Scientist: The target is an HD domain-containing protein from Pseudomonadota: MLLTRLQPLDELLQRHRPALGKDFIGYRNHVYRVINFCNLLIDANAQQLEKLAIAGAFHDLGIWTASTFDYLPPSLQLAEAHLDEIARPEWKSEVLAMIELHHKIGAATAHPGSLVESFRRADWIDVSLGLISFGIPRDARRQVFSAFPDAGFHLRLVQLSAKQCLTRPWKPLPMLRW

The starting design is an antibody Fv: VH: QVQLQESGPGLVKPSETLSLTCTVSGFSVSSYNLHWVRQAPGKGLEWLGVIRVSGSTDYNTPFTSRLTISVDTSKNQFSLKLSSVTAADTAVYYCARSENRALDHWGQGTLVTVSS VL: EIVLTQSPDFQSVTPKEKVTITCRASQSVGNDFHWYQQKPDQSPKLLIKHATELASGIPSRFSGSGSGTDFTLTINSLEAEDAATYYCQQTFNTPYTFGQGTKLEIK

Predicted complex (target, then binder):
Amino acid sequence: MLLTRLQPLDELLQRHRPALGKDFIGYRNHVYRVINFCNLLIDANAQQLEKLAIAGAFHDLGIWTASTFDYLPPSLQLAEAHLDEIARPEWKSEVLAMIELHHKIGAATAHPGSLVESFRRADWIDVSLGLISFGIPRDARRQVFSAFPDAGFHLRLVQLSAKQCLTRPWKPLPMLRW
Amino acid sequence: QVQLQESGPGLVKPSETLSLTCTVSGFSVSSYNLHWVRQAPGKGLEWLGVIRVSGSTDYNTPFTSRLTISVDTSKNQFSLKLSSVTAADTAVYYCARSENRALDHWGQGTLVTVSS
Amino acid sequence: EIVLTQSPDFQSVTPKEKVTITCRASQSVGNDFHWYQQKPDQSPKLLIKHATELASGIPSRFSGSGSGTDFTLTINSLEAEDAATYYCQQTFNTPYTFGQGTKLEIK
């Protein structure tokens, strides 16, 4: 039921541990929560879990690797490079769309069962601390948060948002689409 | 002690709605993805659809306009409604749960006959 | 829709012999592929999950192999109780689909 050990994800996150620094556990737990919410939405198969692991690992990573809250372009570059490294160019369209559209306010596609839309919904469930549910029962959402505690992740997002507003007040949330 | 049991009328008239209930014990309907499968007499298995923990559904293509799968968490049950039935809908109907997409527990099945 | 074609449709087999049933998918399903056994007047029972994993309580004489498009169920020493119809299933994409079934009888 809960996905607690995803070796491809853990290996990817470990490669970027120096960049994540003190935020490693918070980010790892966030990614695990997002992937588990995706699985509750669509019952992901093995190939979909592999794509979710890649999208999850890289989707916010530009915050740390490029030190910017405008992190979609650097996150996309890292993910594309990884897909080339593992020789999966046919996955680029879907995986990069998951990353690019994960903060889109409205639906990314008409198909709620797609990986792109499921990933977007799952990220909004997590960013909202489970207040947005997309139909996942409260007990299931609580189980995910209990298994993967916040570890300061949401406070960190508040801190980074505040810094962005102080340094670039004309574009406080550059990652949002629409 | 995971158990699933189908119940409902065994005879349905053409053009009416077939309605079945699956009562489960040993697990909560809110914790697993739940399926309906049918088998016409002497024929193979036909997957009808799934309702997921999230409440989302997918139905097999011929049934998208006629089939509804729903969950009643207070009774620990889920149900099937198939509208506008014909003789072709005569089958044994099974409820099942899945874990990681494998249907690991099945009900005993109930025969539904569509006859004038 | 992904079509699964089983072979053979029917097989009459002597006890203690090795039995092989194959299933071919019309496109790759990875390992999202399962085998079920259905004895007369009974519900289907999960035998093999994810192409190769033996389901709980299933005798070790059953095994599964394959990935992608070509899958095999093997019964290494047929017993009388194994007389049944066997179905393959893919769960890679909805609609999930079953093979047409393979009926095994004992000679």
């Amino acid at each position: 039921m809960l996905l607690t050990r995803l070796q491809p994800l853990d290996e990817l996150l470990q490669r970027h541990r120096p960049a994540l620094g003190k935020d490693f556990i918070g980010y790892r737990n966030h990614v695990y929560r997002v992937i588990n919410f995706c699985n509750l939405l669509i019952d992901a198969n093995a190939q979909q879990l592999e794509k979710l692991a890649i999208a999850g690992a890289f989707h916010d990573l530009g915050i740390w690797t490029a030190s910017t809250f405008d992190y979609l372009p650097p996150s996309l570059q890292l993910a594309e490079a990884h897909l080339d490294e593992i020789a999966r160019p046919e996955w680029k369209s879907e995986v990069l769309a998951m990353i690019e559209l994960h903060h889109k306010i409205g639906a990314a596609t008409a198909h709620p069962g797609s990986l792109v839309e499921s990933f977007r919904r799952a990220d909004w469930i997590d960013v909202s601390l489970g207040l947005i549910s997309f139909g996942i029962p409260r007990d299931a959402r609580r189980q995910v948060f209990s298994a993967f505690p916040d570890a300061g992740f949401h406070l960190r997002l508040v801190q980074l948002s505040a810094k962005q507003c102080l340094t670039r007040p004309w574009k406080p949330l550059p990652m949002l689409r629409w | 002690q995971v158990q699933l049991q189908e119940s409902g009328p065994g005879l349905v008239k053409p053009s009416e709605t077939l309605s079945l209930t699956c009562t489960v014990s040993g697990f909560s309907v809110s914790s697993y993805n739940l399926h309906w499968v049918r088998q016409a007499p002497g024929k193979g298995l036909e997957w009808l659809g799934v309702i997921r923990v999230s409440g989302s559904t997918d139905y097999n293509t011929p049934f998208t306009s006629r089939l509804t799968i729903s969950v009643d968490t207070s009774k620990n049950q889920f149900s099937l409604k198939l509208s506008s039935v014909t003789a072709a809908d005569t089958a044994v109907y099974y409820c099942a749960r899945s874990e990681n997409r494998a249907l690991d527990h099945w009900g005993q099945g109930t025969l539904v006959t569509v006859s004038s | 829709e992904i079509v699964l074609t089983q072979s053979p449709d029917f097989q009459s087999v002597t006890p203690k012999e090795k039995v092989t049933i194959t299933c071919r998918a019309s496109q790759s399903v990875g390992n999202d592929f399962h085998w079920y056994q259905q004895k007369p007047d009974q519900s289907p029972k999960l035998l093999i999950k994810h192409a190769t994993e033996l389901a709980s309580g299933i005798p070790s004489r059953f095994s599964g192999s394959g990935s992608g498009t070509d899958f095999t169920l093997t019964i290494n020493s047929l017993e009388a109780e194994d007389a049944a119809t066997y179905y393959c299933q893919q769960t890679f994409n909805t609609p999930y689909t079953f093979g047409q079934g393979t009926k095994l009888e004992i000679k």

How does it sit on the target?

Colleague: Every structure here is predicted, and every binding outcome is inferred from those structures, not measured. H: and L: mark the binder's heavy and light chains, each numbered sequentially.

In CDR-H2, H:Arg52, H:Val53 and H:Ser54 lie against the target's helical Leu40, Leu41 and Ile42, with H:Val53 also reaching target Pro137. H:Arg101 grips the target loop that follows, forming a salt bridge with Asp43, hydrogen bonding to the backbone of Asp43 and Ala44, and leaning on Asn45. H:Asn33 also hydrogen bonds to target Asp43, and H:Tyr32 rests on target Met1. L:Asp32 and L:Phe92 meet target Asn45, with L:Phe92 extending to target Gln47.

Scientist: Would dropping the mutant with H:Ser54Lys and H:Ser98Tyr mean missing a better binder?

Colleague: No, drop it; predicted binding falls far below the start. H:Ser54 sits against target Leu41, and H:Ser98 grazes target Asp43. The mutant has no reliable pose. The larger side chains may crowd the interface, but neither can be blamed alone.

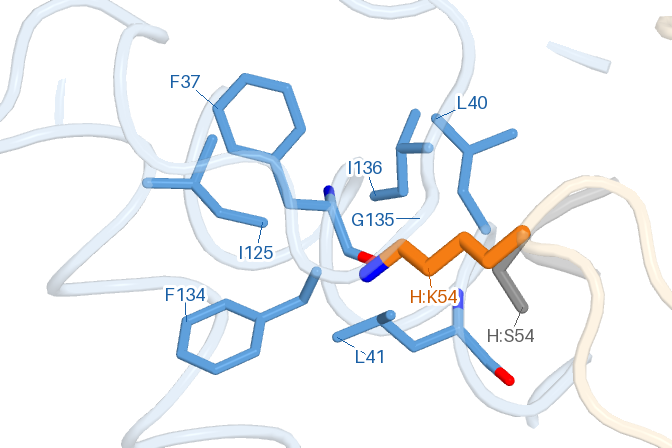
H:Ser54Lys laid onto the earlier pose, with the old side chain gray, the new one orange, and nearby target residues, including Leu40, Leu41 and Ile136, blue. Dashes in these pictures mark polar contacts in a single prediction; the text counts only contacts that most of the models share.

Scientist: Could H:Arg101Asn boost affinity for the target?

Colleague: No, it is predicted to reduce binding sharply. Asparagine is shorter than arginine and uncharged, so it cannot form the salt bridge to target Asp43 and probably cannot span that loop. No dependable pose emerges to confirm this.

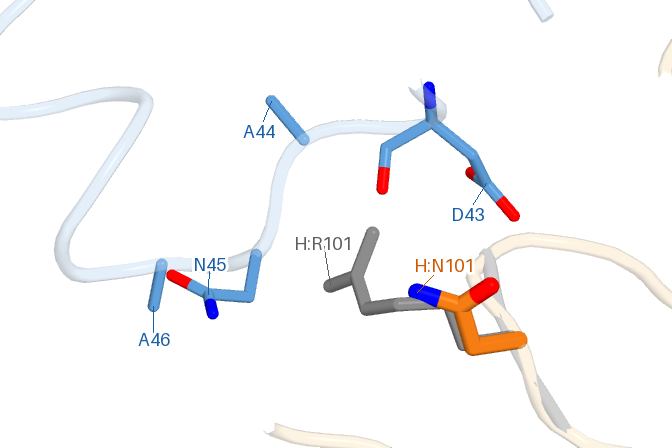
H:Arg101Asn laid onto the earlier pose, beside target Asp43, Ala44, Asn45 and Ala46.

Scientist: What is your best estimate for H:Ser56Tyr: does it strengthen, weaken or preserve binding?

Colleague: Weakens, by this prediction. The serine, in CDR-H2, only brushes target Leu41. An aromatic ring may be too bulky there, though the mutant's placement is too uncertain to tell.

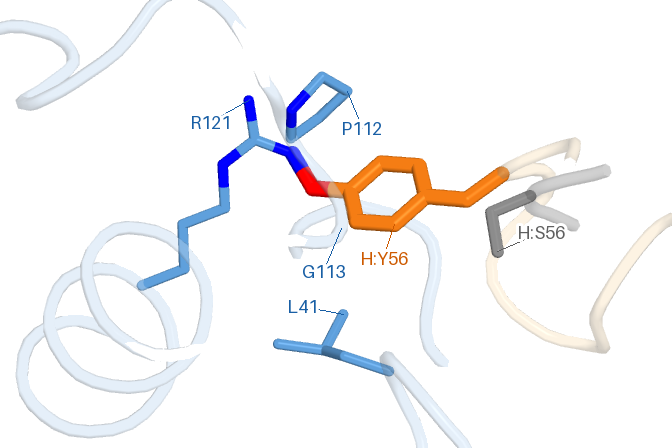
H:Ser56Tyr with target Leu41, Pro112, Gly113 and Arg121.

Scientist: Would H:Ser56Thr compromise the binder's hold?

Colleague: Unlikely; the predicted hold stays about the same. Threonine turns that faint contact into a hydrogen bond with the backbone of target Leu41. Such a bond may merely replace one with water, bringing little net gain. The start remains the running best.

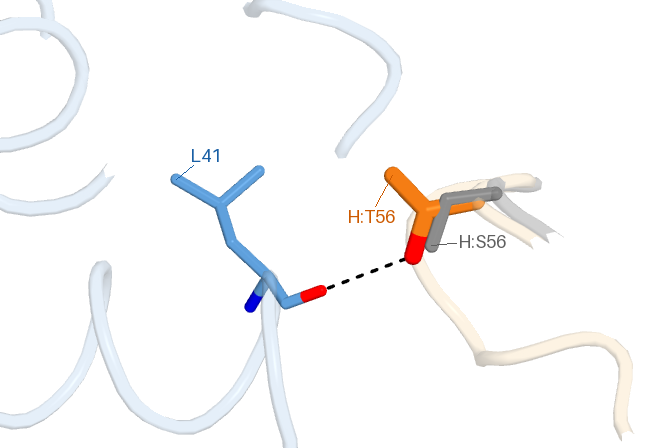
H:Ser56Thr beside target Leu41.

Scientist: Is H:Ser30Trp likely to harm binding?

Colleague: Yes, it is predicted to be harmful. This CDR-H1 serine lightly touches target Pro137, and with tryptophan the binder cannot be placed confidently. The large ring may simply lack room.

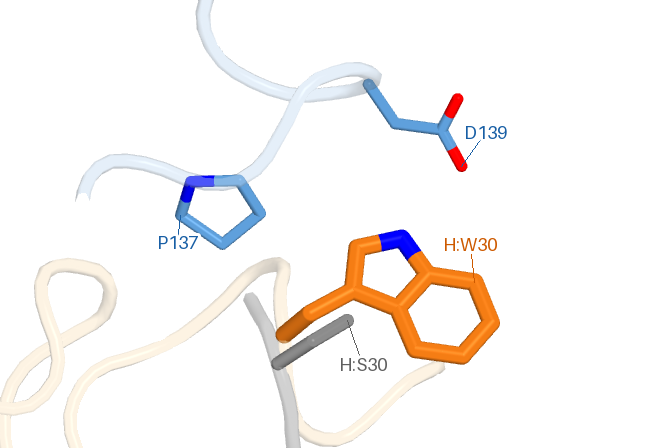
H:Ser30Trp with target Pro137 and Asp139.

Scientist: Does combining H:Tyr32Phe with H:Ser56Thr reduce affinity?

Colleague: No, computed affinity is about unchanged. Lacking the hydroxyl, H:Phe32 has no stable contact with target Met1. H:Thr56 again bonds to the backbone of target Leu41, and H:Arg52 gains a hydrogen bond to that of target Ile42. These changes may cancel, or each may matter little. Neither substitution is kept.

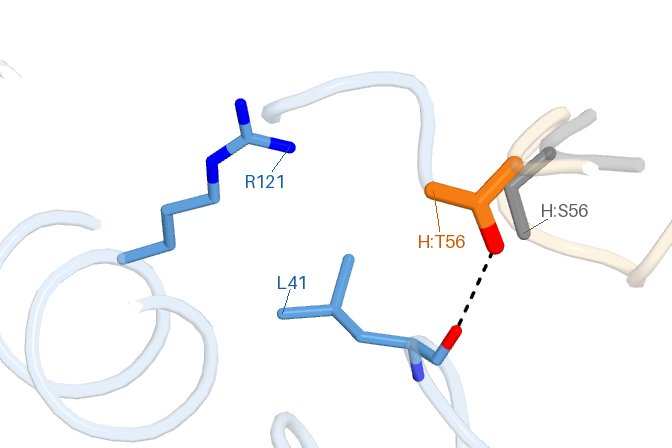
H:Ser56Thr in the double mutant, with target Leu41 and Arg121.

Scientist: Would leaving out H:Ser54Ala mean missing a better binder?

Colleague: Yes, keep it; it is predicted to bind better. Alanine retains serine's contact with target Leu41 and adds target Ile136. A methyl group plausibly suits these hydrophobic neighbours better than a hydroxyl that needs a partner. H:Arg52 also gains its bond to target Ile42, though that appears in the previous mutant without a net benefit. This becomes the running best.

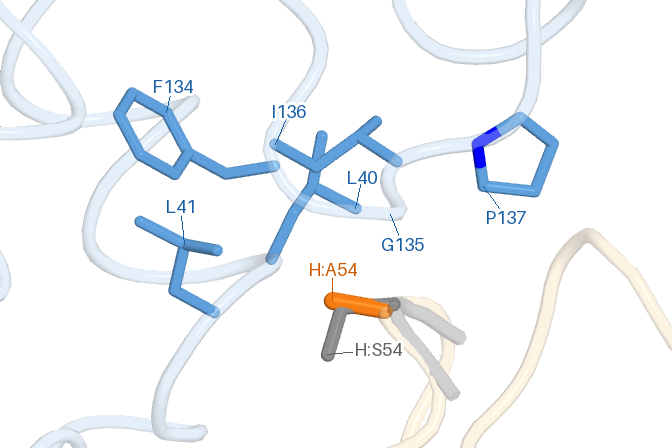
H:Ser54Ala among target Leu40, Leu41 and Phe134 through Pro137.

Scientist: Could adding H:Ser31Leu boost affinity?

Colleague: Yes, it is expected to boost binding. The serine has no lasting contact with the target, whereas leucine reaches from CDR-H1 to lie against the target's helical Asp139 and Ala140. The longer nonpolar side chain probably helps by covering more surface. The running best now carries H:Ser54Ala and H:Ser31Leu.

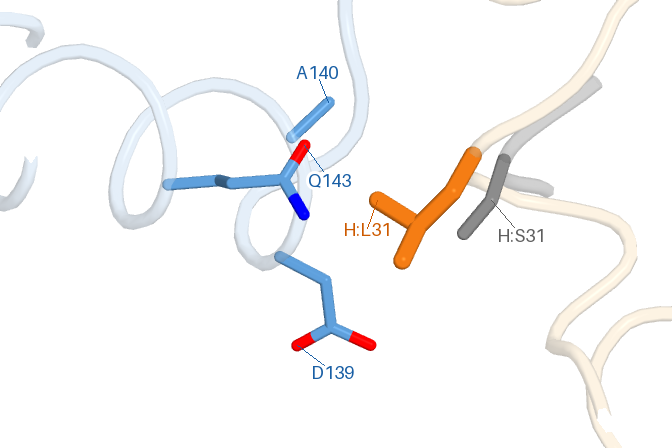
H:Ser31Leu with target Asp139, Ala140 and Gln143.

Scientist: Would you estimate that L:Asn93Arg strengthens, weakens or preserves binding?

Colleague: It weakens predicted binding relative to the running best. The CDR-L3 asparagine skims target Asn45, while arginine finds no consistent partner. Losing so faint a contact does not fully explain the decline.

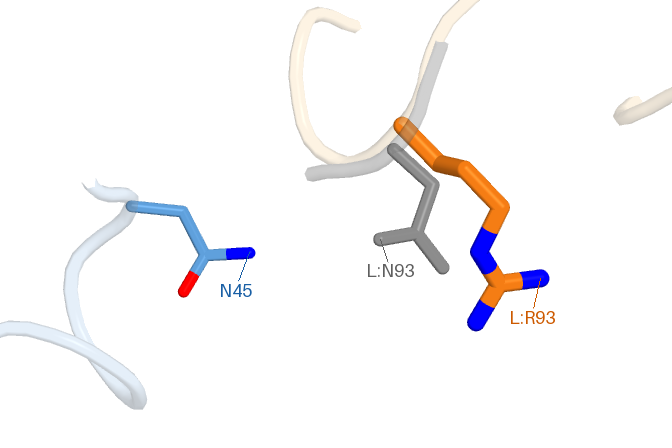
L:Asn93Arg near target Asn45.

Scientist: Would H:Ser28Lys loosen the hold on the target?

Colleague: Unlikely; the modelled hold is about level. Serine scarcely reaches target Asp139, and lysine forms a salt bridge with it. The cost of shedding water and restraining a flexible side chain may offset the attraction. It is not carried forward.

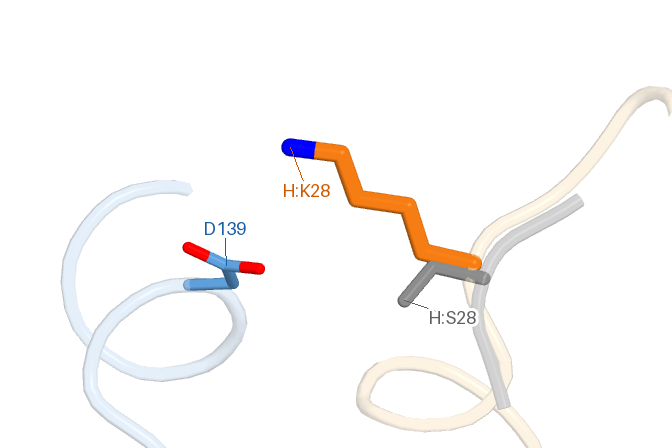
H:Ser28Lys beside target Asp139.

Scientist: Are H:Glu99Asp and H:Ala102Pro together likely to be harmful?

Colleague: No, they are predicted to be neutral. In CDR-H3, glutamate's glancing contact with target Met1 becomes a hydrogen bond from aspartate to the Met1 backbone. Neither alanine nor proline at H:102 steadily engages the target. The new bond brings no evident gain in this pairing, and the running best stands.

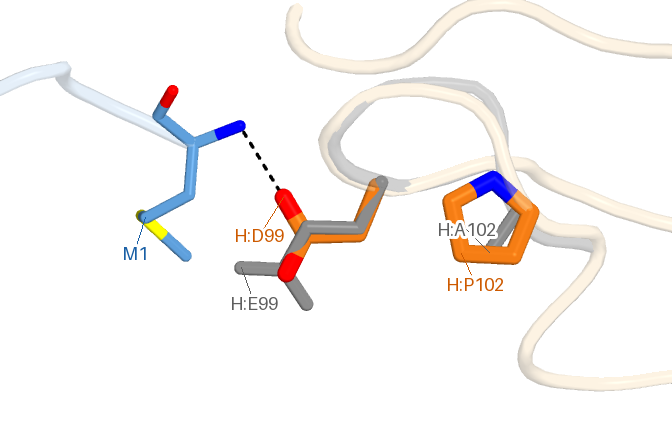
H:Glu99Asp and H:Ala102Pro with target Met1.

Scientist: Does H:Glu99Lys reduce the binder's affinity?

Colleague: No, it leaves predicted affinity about as is. Lysine rests against target Met1, which glutamate only grazes. Since reversing the charge changes so little, charge probably matters little here. This substitution is not kept either.

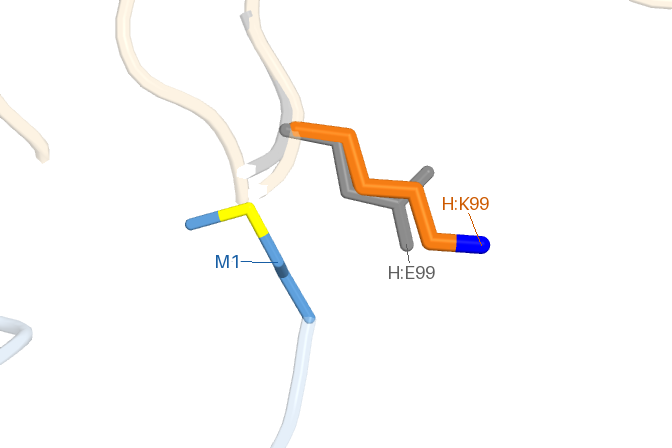
H:Glu99Lys beside target Met1.

Scientist: If H:Ser56Asp comes off the panel, is a better binder missed?

Colleague: No, drop it; predicted binding declines. Aspartate loses serine's light touch on target Leu41. Elsewhere, H:Arg52 loses its bond to the backbone of target Ile42, and L:Phe92 parts from target Gln47. The charge may shift how the binder sits. Taken with tyrosine and threonine, this suggests the position prefers something small and uncharged.

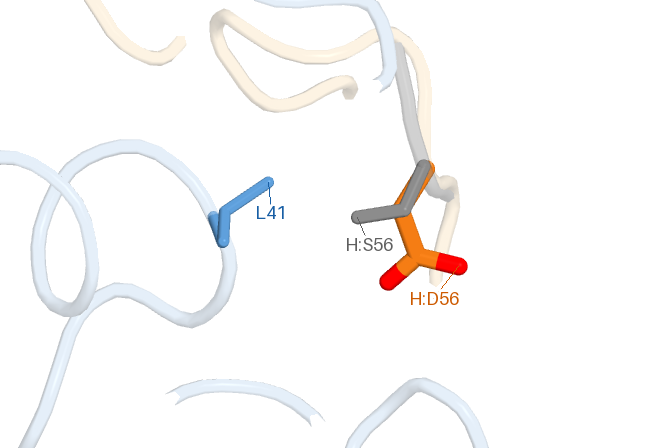
H:Ser56Asp near target Leu41.

Scientist: Could H:Asn33Pro together with H:Glu99Asp boost affinity?

Colleague: Yes, the pair is predicted to boost binding, and both join the running best. Proline gives up asparagine's hydrogen bond to target Asp43 but still nestles against it. H:Asp99 bonds to the backbone of target Met1 and lies against that residue, which glutamate hardly reaches. Proline may steady CDR-H1, and the neutral result for H:Glu99Asp with H:Ala102Pro points toward it. Neither substitution appears alone, however, so the credit belongs to the pair.

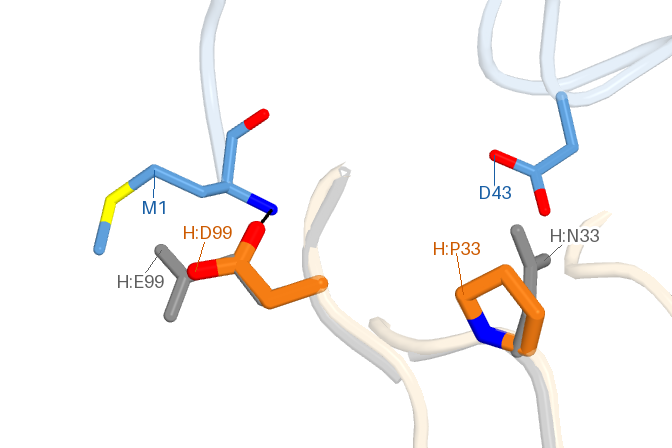
H:Asn33Pro and H:Glu99Asp with target Met1 and Asp43.

Scientist: Which design ranks highest overall?

Colleague: The one carrying H:Ser31Leu, H:Asn33Pro, H:Ser54Ala and H:Glu99Asp. It is predicted to bind far better than the start, with a confidently modelled interface. Its sequence is: VH: QVQLQESGPGLVKPSETLSLTCTVSGFSVSLYPLHWVRQAPGKGLEWLGVIRVAGSTDYNTPFTSRLTISVDTSKNQFSLKLSSVTAADTAVYYCARSDNRALDHWGQGTLVTVSS VL: EIVLTQSPDFQSVTPKEKVTITCRASQSVGNDFHWYQQKPDQSPKLLIKHATELASGIPSRFSGSGSGTDFTLTINSLEAEDAATYYCQQTFNTPYTFGQGTKLEIK

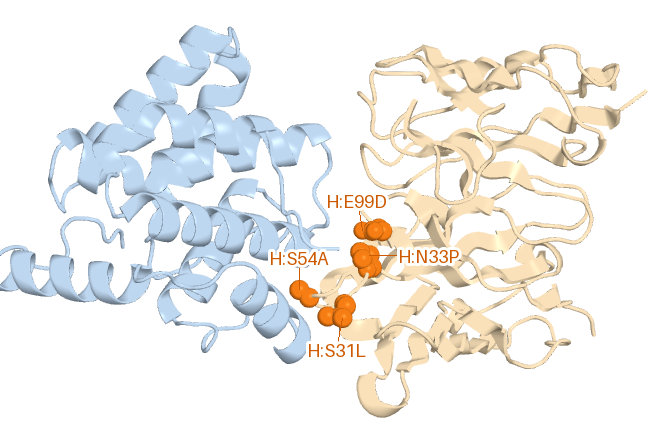
The whole final complex, with the target pale blue, the binder pale orange, and side chains that differ from the start as orange spheres.

Scientist: So what does this target want from a binder?

Colleague: The predictions favor compact nonpolar side chains, H:Val53 and H:Ala54, against the target patch of Leu40, Leu41, Ile136 and Pro137, with H:Leu31 extending onto target Asp139 and Ala140. They also favor H:Pro33 on target Asp43 paired with H:Asp99 on target Met1.

Polar contacts largely go to the target's backbone: H:Arg52 to Ile42, H:Arg101 to Ala44 and L:Asp32 to Ala46. L:Phe92 adds contact with target Asn45 and Gln47. The long arginine at H:101 is worth keeping, though its salt bridge is absent from the final model, so its reach and hydrogen bonding may matter more than charge pairing.

The predictions disfavor asparagine at H:101, tryptophan at H:30, bulk or negative charge at H:56, arginine at L:93, and H:Lys54 combined with H:Tyr98. An extra hydrogen bond or salt bridge, as with H:Thr56 or H:Lys28, does not by itself raise predicted binding.